# Fitting a minibinder to a Chromobacterium tail terminator

A tryptophan, with its broad double ring, sits in a loop of the tail terminator from Chromobacterium. Nearby runs an alanine-rich helix, and beyond that lie a proline and a phenylalanine on short strands. An 83-residue minibinder faced this surface with its first and fourth helices.

Target sequence: MTPSDMEAALCAHLAQLTAYPIAWEDVTFTPDLARPYLRVDNLPAGSVAAGIGEDAMNRAAGIFQVMACTATGEGTGLAGQMADQVEALFRRGLALPASDGFVRVDKPPSRGRAIHTDTWSYLPISISYYGYCNP

Starting binder: SRLAYRLLQKQLANYVANVMKQHGASPEDVEAFKEELYGAFDNTGDMEEIRQILVKYADEFNFSPQERYMLKIFLSLLAKAKQ

Co-folded model of the target and the binder:
Amino acid sequence: MTPSDMEAALCAHLAQLTAYPIAWEDVTFTPDLARPYLRVDNLPAGSVAAGIGEDAMNRAAGIFQVMACTATGEGTGLAGQMADQVEALFRRGLALPASDGFVRVDKPPSRGRAIHTDTWSYLPISISYYGYCNP
Amino acid sequence: SRLAYRLLQKQLANYVANVMKQHGASPEDVEAFKEELYGAFDNTGDMEEIRQILVKYADEFNFSPQERYMLKIFLSLLAKAKQ
């Protein structure tokens, strides 16, 4: 399993929430103010050796950040509902299949402070994950 | 992993079925898709055959670029998990 496989597994799991369009990183996406959407920003935090020796696995970790994106000026209810669904989907203890291994969620999802622009409001949900990758 | 491979098959089937429903597919359409997809997994497990099935249903039900990208992601994970 590689860090790229881990990211793919997290994306595949988020995709099960088909109620909202999802803006994948570096995939063309045109927002529509009539359609709330999710945006993905994966933040790898690096890897450390998980044992002694040249063939020991590496423990790779990171933050899978999901933004609930809603039109500004309509209150926080819809973004909160979207965040509730994402948090329920990525509960602590989750194990996701990824090629020849599993990606694990080791903490409850964390909801950050909303960012309000003139047109879009963004509510971040941060998902702490780890897995064991080949050296 | 054989467990990872079976779980990914189920995740893919559920994903495509849900997207098909959102794009107007009937329950009969969804069952035909699942029968064809699982049939290919059980018979050959050939990733090119799986890809062709996915492209057929994505074209018929007008999957978006974001939805088609996810099909590529599932195929990559399945190919690696197979062996």

Nothing here was measured in a lab: all structures and effects on binding were computed. A script chose the mutations, and each trial was built on and compared with the template, the best design up to that point.

## Trial 1: Ser1 and Leu77

The binder received asparagine in place of Ser1 and lysine in place of Leu77. The serine had rested against the target's Asp100, and the leucine, on the fourth helix, against Asp5, Ala8 and Ala98.

Predicted binding affinity following these mutations turned out far lower, and the template stayed. No reliable bound arrangement emerged. A charge between the alanines may have been costly, but this pair could not separate the two effects.

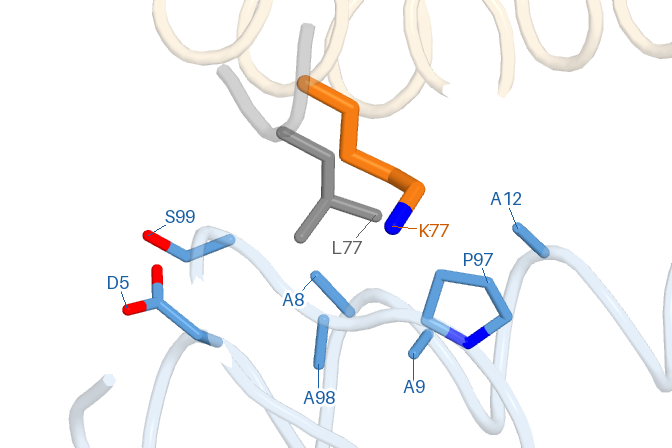
Lysine in place of Leu77 near the target's Asp5, Ala8 and Ala98, with the old side chain gray, the new one orange and target residues blue. In every panel, a dashed line is a polar contact in that particular model; the text counts only contacts that most of the models share.

## Trial 2: Val19 and Lys80

Next came tryptophan in place of Val19, which had grazed the target's Thr18, and arginine in place of Lys80, which had touched Ser99 and formed a salt bridge with Asp5.

Due to these mutations, the modelled interaction was badly undermined, and both were dropped. Arginine kept the salt bridge but left Ser99, while tryptophan only skimmed Ala15 and Thr18. The binder's Tyr15 also lost Thr18, and its Leu77 lost Ala98, so the added bulk may have shifted the fit.

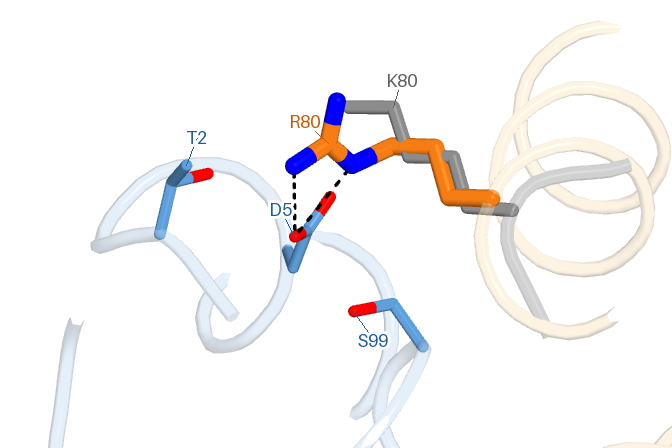
Arginine in place of Lys80, with the target's Thr2, Asp5 and Ser99.

## Trial 3: Gln66

This trial put methionine in place of Gln66. The glutamine had lain against the target's Trp24 and Phe29, hydrogen bonding through its own backbone to Trp24 and also to the backbone of Thr28.

Within the binder, the change decreased its predicted affinity for the target, and it was discarded. Only the Phe29 contact survived. Methionine lacks glutamine's amide, which probably helped hold this part of the helix against the loop.

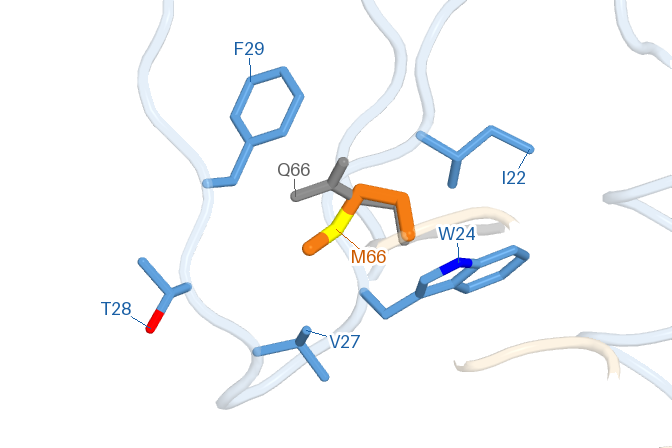
Methionine in place of Gln66, with the target's Trp24, Thr28 and Phe29.

## Trial 4: Met70

The mutation was lysine in place of Met70, a fourth-helix residue nestled against the target's Cys11, Ala12, Ala15 and Trp24.

Computed affinity following the swap was far lower, so methionine stayed. The binder had no dependable placement on the target. Lysine is similarly long and flexible, but this nonpolar patch presumably could not repay the cost of stripping water from a charged tip.

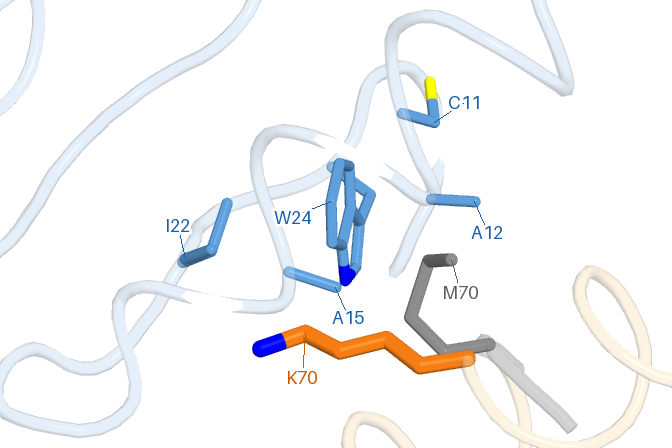
Lysine in place of Met70, with the target's Cys11, Ala12, Ala15 and Trp24.

## Trial 5: Leu77

Here lysine in place of Leu77 was tested alone, at the position touching the target's Asp5, Ala8 and Ala98.

Due to this mutation, the predicted interaction was severely undermined, and the template stood. Again no trustworthy complex formed, so the lysine was enough to account for trial 1. Despite the nearby aspartate, this spot appeared to need a hydrophobic side chain.

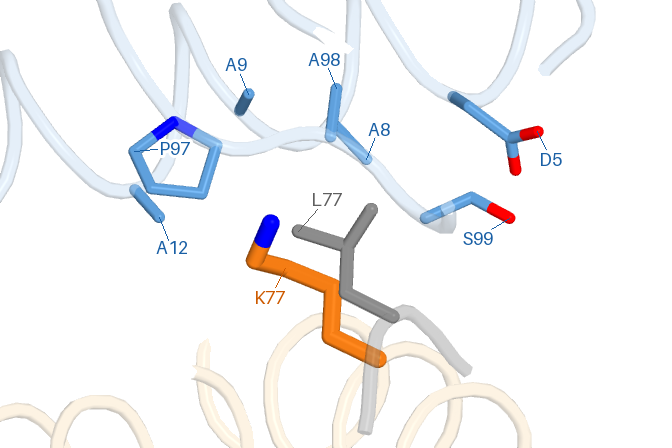
Lysine in place of Leu77, with the target's Asp5, Ala8, Ala12 and Ala98.

## Trial 6: Tyr69 and Ile73

The fourth helix took phenylalanine in place of Tyr69, which had leaned on the target's Trp24 and Val27, and valine in place of Ile73, which had touched Ala8.

Together, the changes did not appreciably alter the binder's predicted affinity, and neither was kept. Both new residues held the same partners, though the binder's Lys80 sat less snugly against Asp5. The tyrosine's hydroxyl and the isoleucine's extra carbon seemed dispensable.

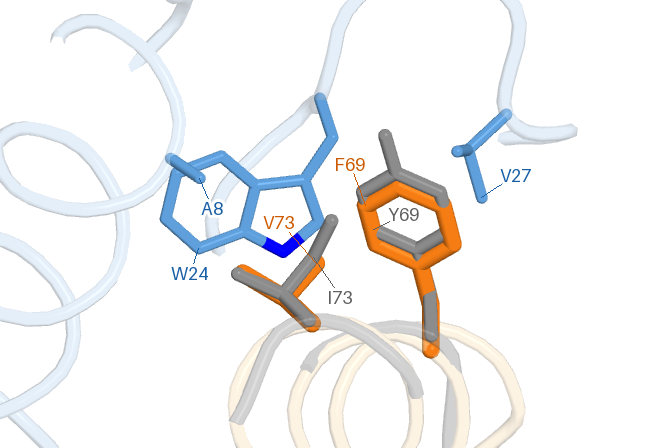
Phenylalanine in place of Tyr69 and valine in place of Ile73, with the target's Ala8, Trp24 and Val27.

## Trial 7: Gln66 and Tyr69

This pair was leucine in place of Gln66 and glutamate in place of Tyr69. Between them, the original residues had engaged the target's Trp24, Val27, Thr28 and Phe29.

Predicted affinity following the pair turned out much lower, and the template was retained. No credible bound position was found. Losing the amide could have hurt, as could trading an aromatic ring for a charge beside Trp24; their shares were unresolved.

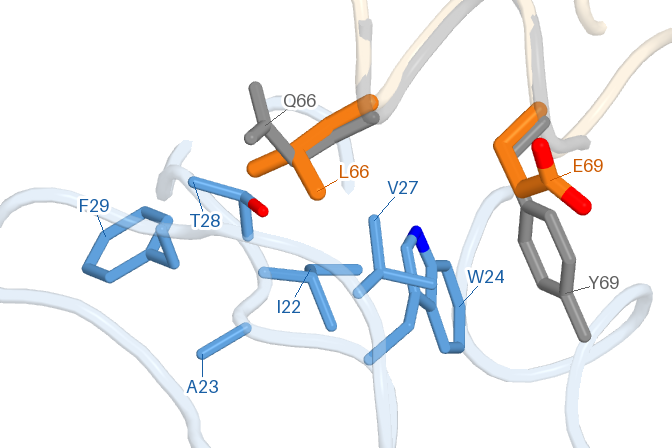
Leucine in place of Gln66 and glutamate in place of Tyr69, with the target's Trp24, Val27, Thr28 and Phe29.

## Trial 8: Gln22

The first helix received asparagine in place of Gln22, which had rested on the target's Thr18 and hydrogen bonded to both its side chain and its backbone.

Due to this mutation, the modelled interaction was reinforced, and the design became the template. Asparagine kept only the backbone hydrogen bond, so the contacts did not explain the gain. A shorter side chain may give up less freedom on binding.

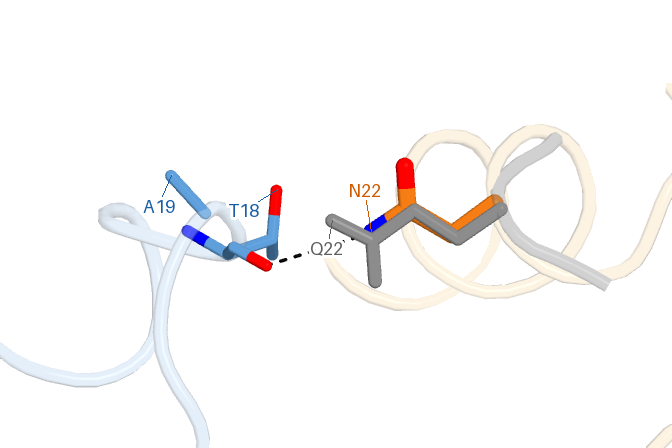
Asparagine in place of Gln22, with the target's Thr18 and Ala19.

## Trial 9: Gln83

At the binder's very end came alanine in place of Gln83, which had no lasting contact with the target.

The change left predicted affinity essentially unaltered and was not adopted. Alanine found no steady partner either, suggesting that this position lay outside the interface.

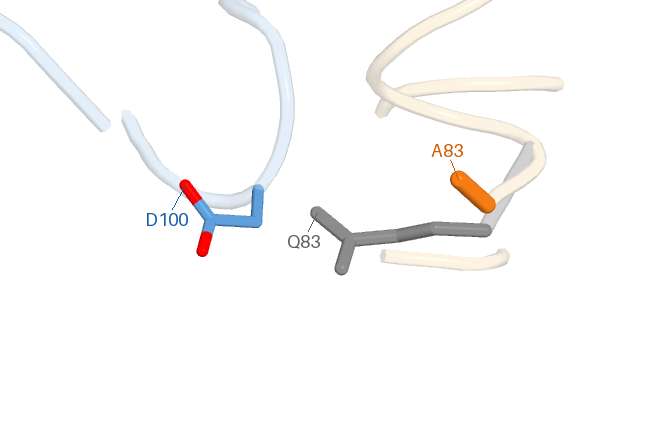
Alanine in place of Gln83, with the target's Asp100.

## Trial 10: Met70

This trial put proline in place of Met70, against the target's Cys11, Ala12, Ala15 and Trp24.

Computed affinity following the mutation turned out higher, and proline joined the template. It touched just Ala15 and Trp24, and the binder's Gln66 stopped packing against Trp24. Those losses did not explain the improvement. Proline often disrupts helices, but here its compact, nonpolar ring may have suited the patch or steadied the local backbone.

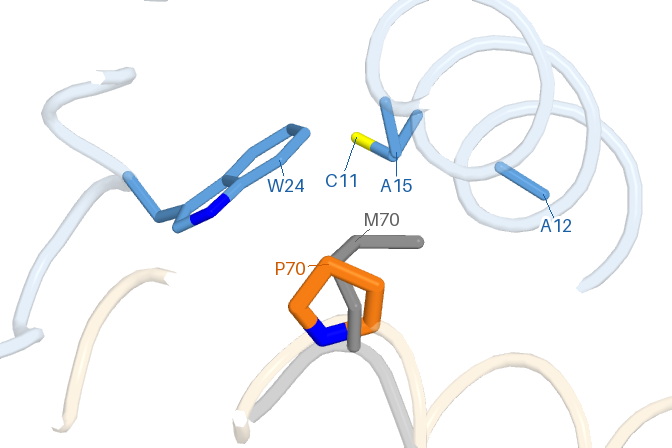
Proline in place of Met70, with the target's Cys11, Ala12, Ala15 and Trp24.

## Trial 11: Leu7

Next was methionine in place of Leu7, a first-helix residue lying against the target's Pro97 and Phe102.

The predicted interaction was largely undisturbed by the swap, so leucine stayed. Methionine reached the same rings, which apparently accepted either medium-sized hydrophobic side chain.

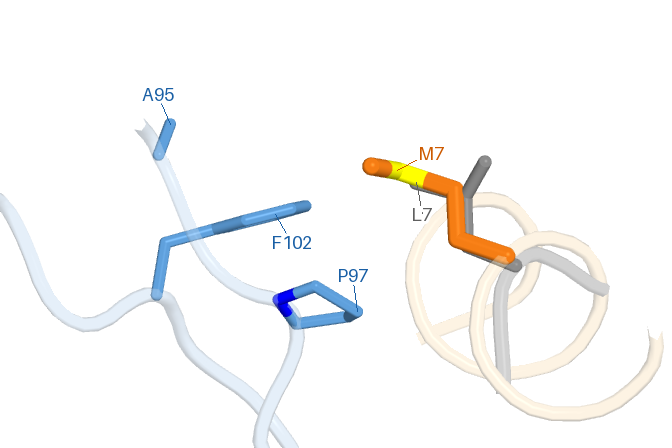
Methionine in place of Leu7, with the target's Pro97 and Phe102.

## Trial 12: Ala4

The binder received tyrosine in place of Ala4, which had only brushed the target's Pro97, Ala98, Ser99, Gly101 and Phe102.

This change decreased its predicted affinity and was set aside. Tyrosine settled on Pro97, and the binder's Pro65 gained Thr28, but Ser1 lost Asp100, Leu3 lost Phe102 and Leu7 lost Pro97. The large, rigid ring probably displaced its neighbors without filling the space well.

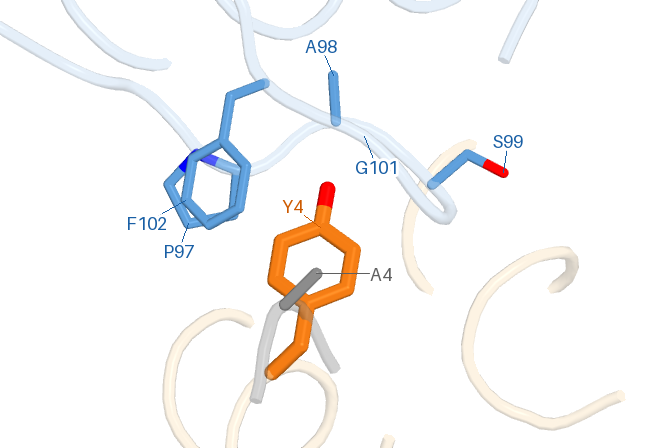
Tyrosine in place of Ala4, with the target's Pro97, Ser99, Gly101 and Phe102.

## Trial 13: Tyr15

Midway along the first helix came arginine in place of Tyr15, which had covered the target's Ala15 and Thr18.

Modelled affinity following the mutation was far lower, and tyrosine remained. Arginine kept both partners and added a hydrogen bond to the Ala15 backbone. Elsewhere, the binder gained contacts with Pro97, Gln16 and Thr28 but lost its hold on Asp100 and Phe102. The flat ring may have seated the helix in a way a flexible, charged chain could not.

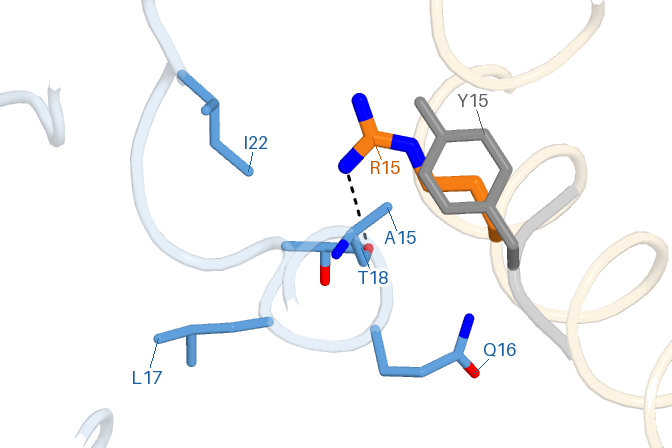
Arginine in place of Tyr15, with the target's Ala15, Gln16 and Thr18.

## Trial 14: Asn14

This trial tested threonine in place of Asn14, which had made glancing contact with the target's Gln16.

The computed interaction was about as strong as before, and the template stood. Threonine was just as loosely engaged with Gln16, so either small polar residue seemed adequate at this edge.

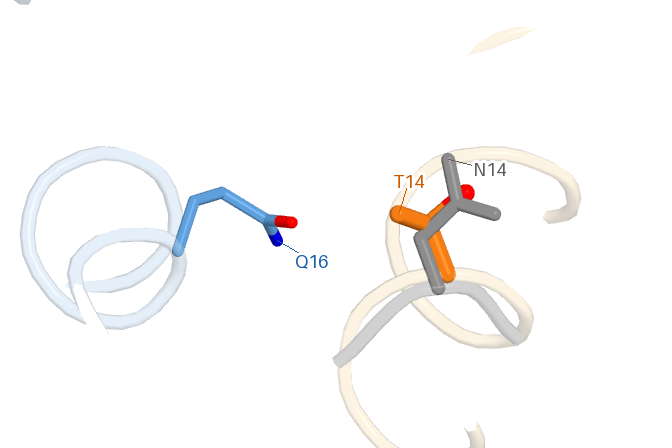
Threonine in place of Asn14, with the target's Gln16.

## Trial 15: Ser76

The fourth helix took aspartate in place of Ser76, which had no consistent partner on the target.

The change made little difference to predicted affinity and was not kept. It brought a negative charge near the target's Asp5, but surrounding water may have softened the repulsion.

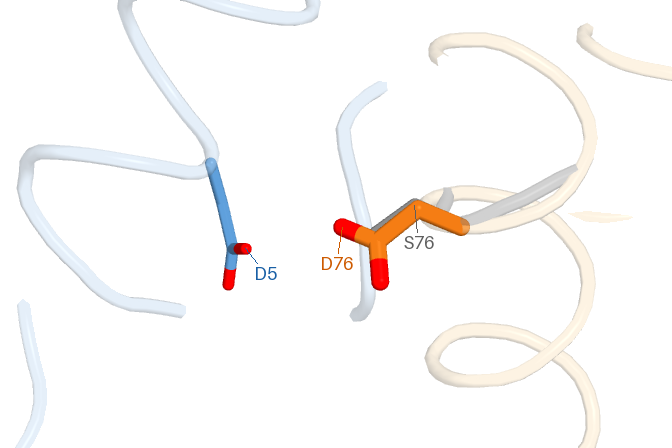
Aspartate in place of Ser76, with the target's Asp5.

## Trial 16: Ala4 and Pro65

The mutations were isoleucine in place of Ala4, at the fringe of the target's stretch from Pro97 to Phe102, and lysine in place of Pro65, which had lightly touched Val27 and Thr28.

Predicted affinity following this pair turned out higher, and both entered the template. Isoleucine fitted against Pro97, Asp100, Gly101 and Phe102, while lysine lay along Val27 and hydrogen bonded to Thr28. The binder's Asn22 gained a hydrogen bond to the Thr18 side chain, though Ser1 and Leu3 lost their contacts. Better filling at either end of the interface could have helped; neither mutation was tested alone.

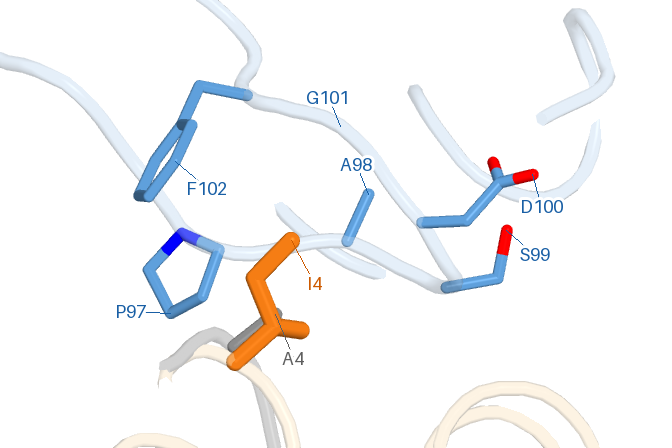
Isoleucine in place of Ala4, with the target's Pro97, Asp100, Gly101 and Phe102.

## Trial 17: Lys80

Arginine in place of Lys80 was now tried by itself. The lysine had paired with the target's Asp5 and touched Ser99.

The modelled interaction was essentially undisturbed, so lysine stayed. Arginine preserved the salt bridge and rested on Asp5 instead of Ser99. Either positive residue seemed to serve, pointing to the tryptophan as the likelier problem in trial 2, although the template had since changed.

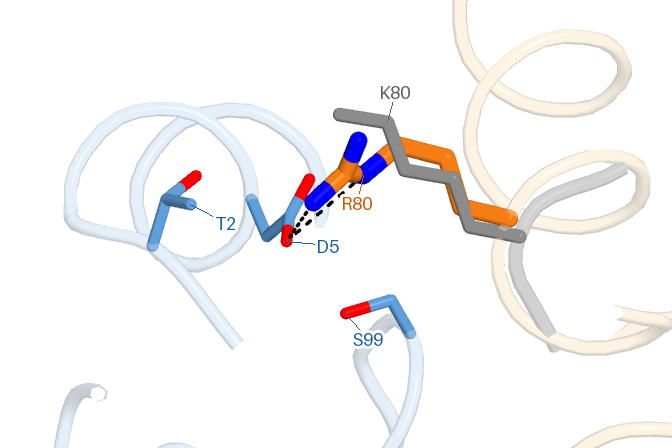
Arginine in place of Lys80, with the target's Thr2, Asp5 and Ser99.

## Trial 18: Pro70 and Leu77

The binder received glycine in place of Pro70, which had touched the target's Ala15 and Trp24, and lysine in place of Leu77, which had touched Asp5, Ala8 and Ala98.

These changes sharply decreased its predicted affinity, and neither was kept. Glycine scarcely reached Trp24, while lysine lay across Ala8, Ala9 and Ala12 and hydrogen bonded to the Pro97 backbone. The binder's Asn18 and Ile73 gained contacts, but Ile4 and Leu7 left Phe102, and Leu8 left Pro97. Given trial 5, the lysine probably contributed; glycine's share was unknown.

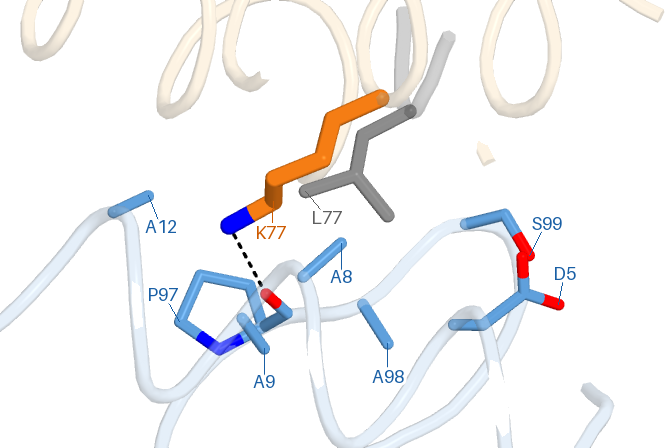
Lysine in place of Leu77, with the target's Ala8, Ala9, Ala12 and Pro97.

## The resulting design

The best design came from trial 16, carrying isoleucine in place of Ala4, asparagine in place of Gln22, lysine in place of Pro65 and proline in place of Met70. Its interface was modelled with confidence, and its predicted binding was far better than the starting binder's.

Final binder: SRLIYRLLQKQLANYVANVMKNHGASPEDVEAFKEELYGAFDNTGDMEEIRQILVKYADEFNFSKQERYPLKIFLSLLAKAKQ

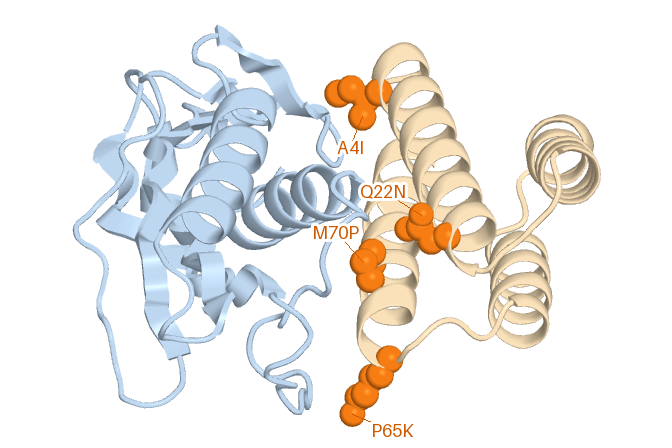
The final complex, with the target pale blue, the binder pale orange and side chains that differ from the start as orange spheres.

## What this target wants

Along the binder's fourth helix, the predictions favored a nonpolar core: an aromatic ring at 69 against the target's Trp24 and Val27, proline at 70 against Ala15 and Trp24, isoleucine or valine at 73 against Ala8, and leucine at 77 between Ala8 and Ala98. Polar residues flanked it, with glutamine at 66 bonding to the Trp24 loop and lysine or arginine at 80 pairing with Asp5.

Along the first helix, they favored leucine or methionine at 7 against Pro97 and Phe102, tyrosine at 15 over Ala15, and asparagine at 22 bonding to Thr18. Isoleucine at 4 and lysine at 65 were favored as a pair.

The predictions argued against lysine at 70 or 77, arginine at 15, tyrosine at 4, losing the amide at 66 and, less certainly, tryptophan at 19. The substitutions tried at peripheral positions 14, 76 and 83 mattered little.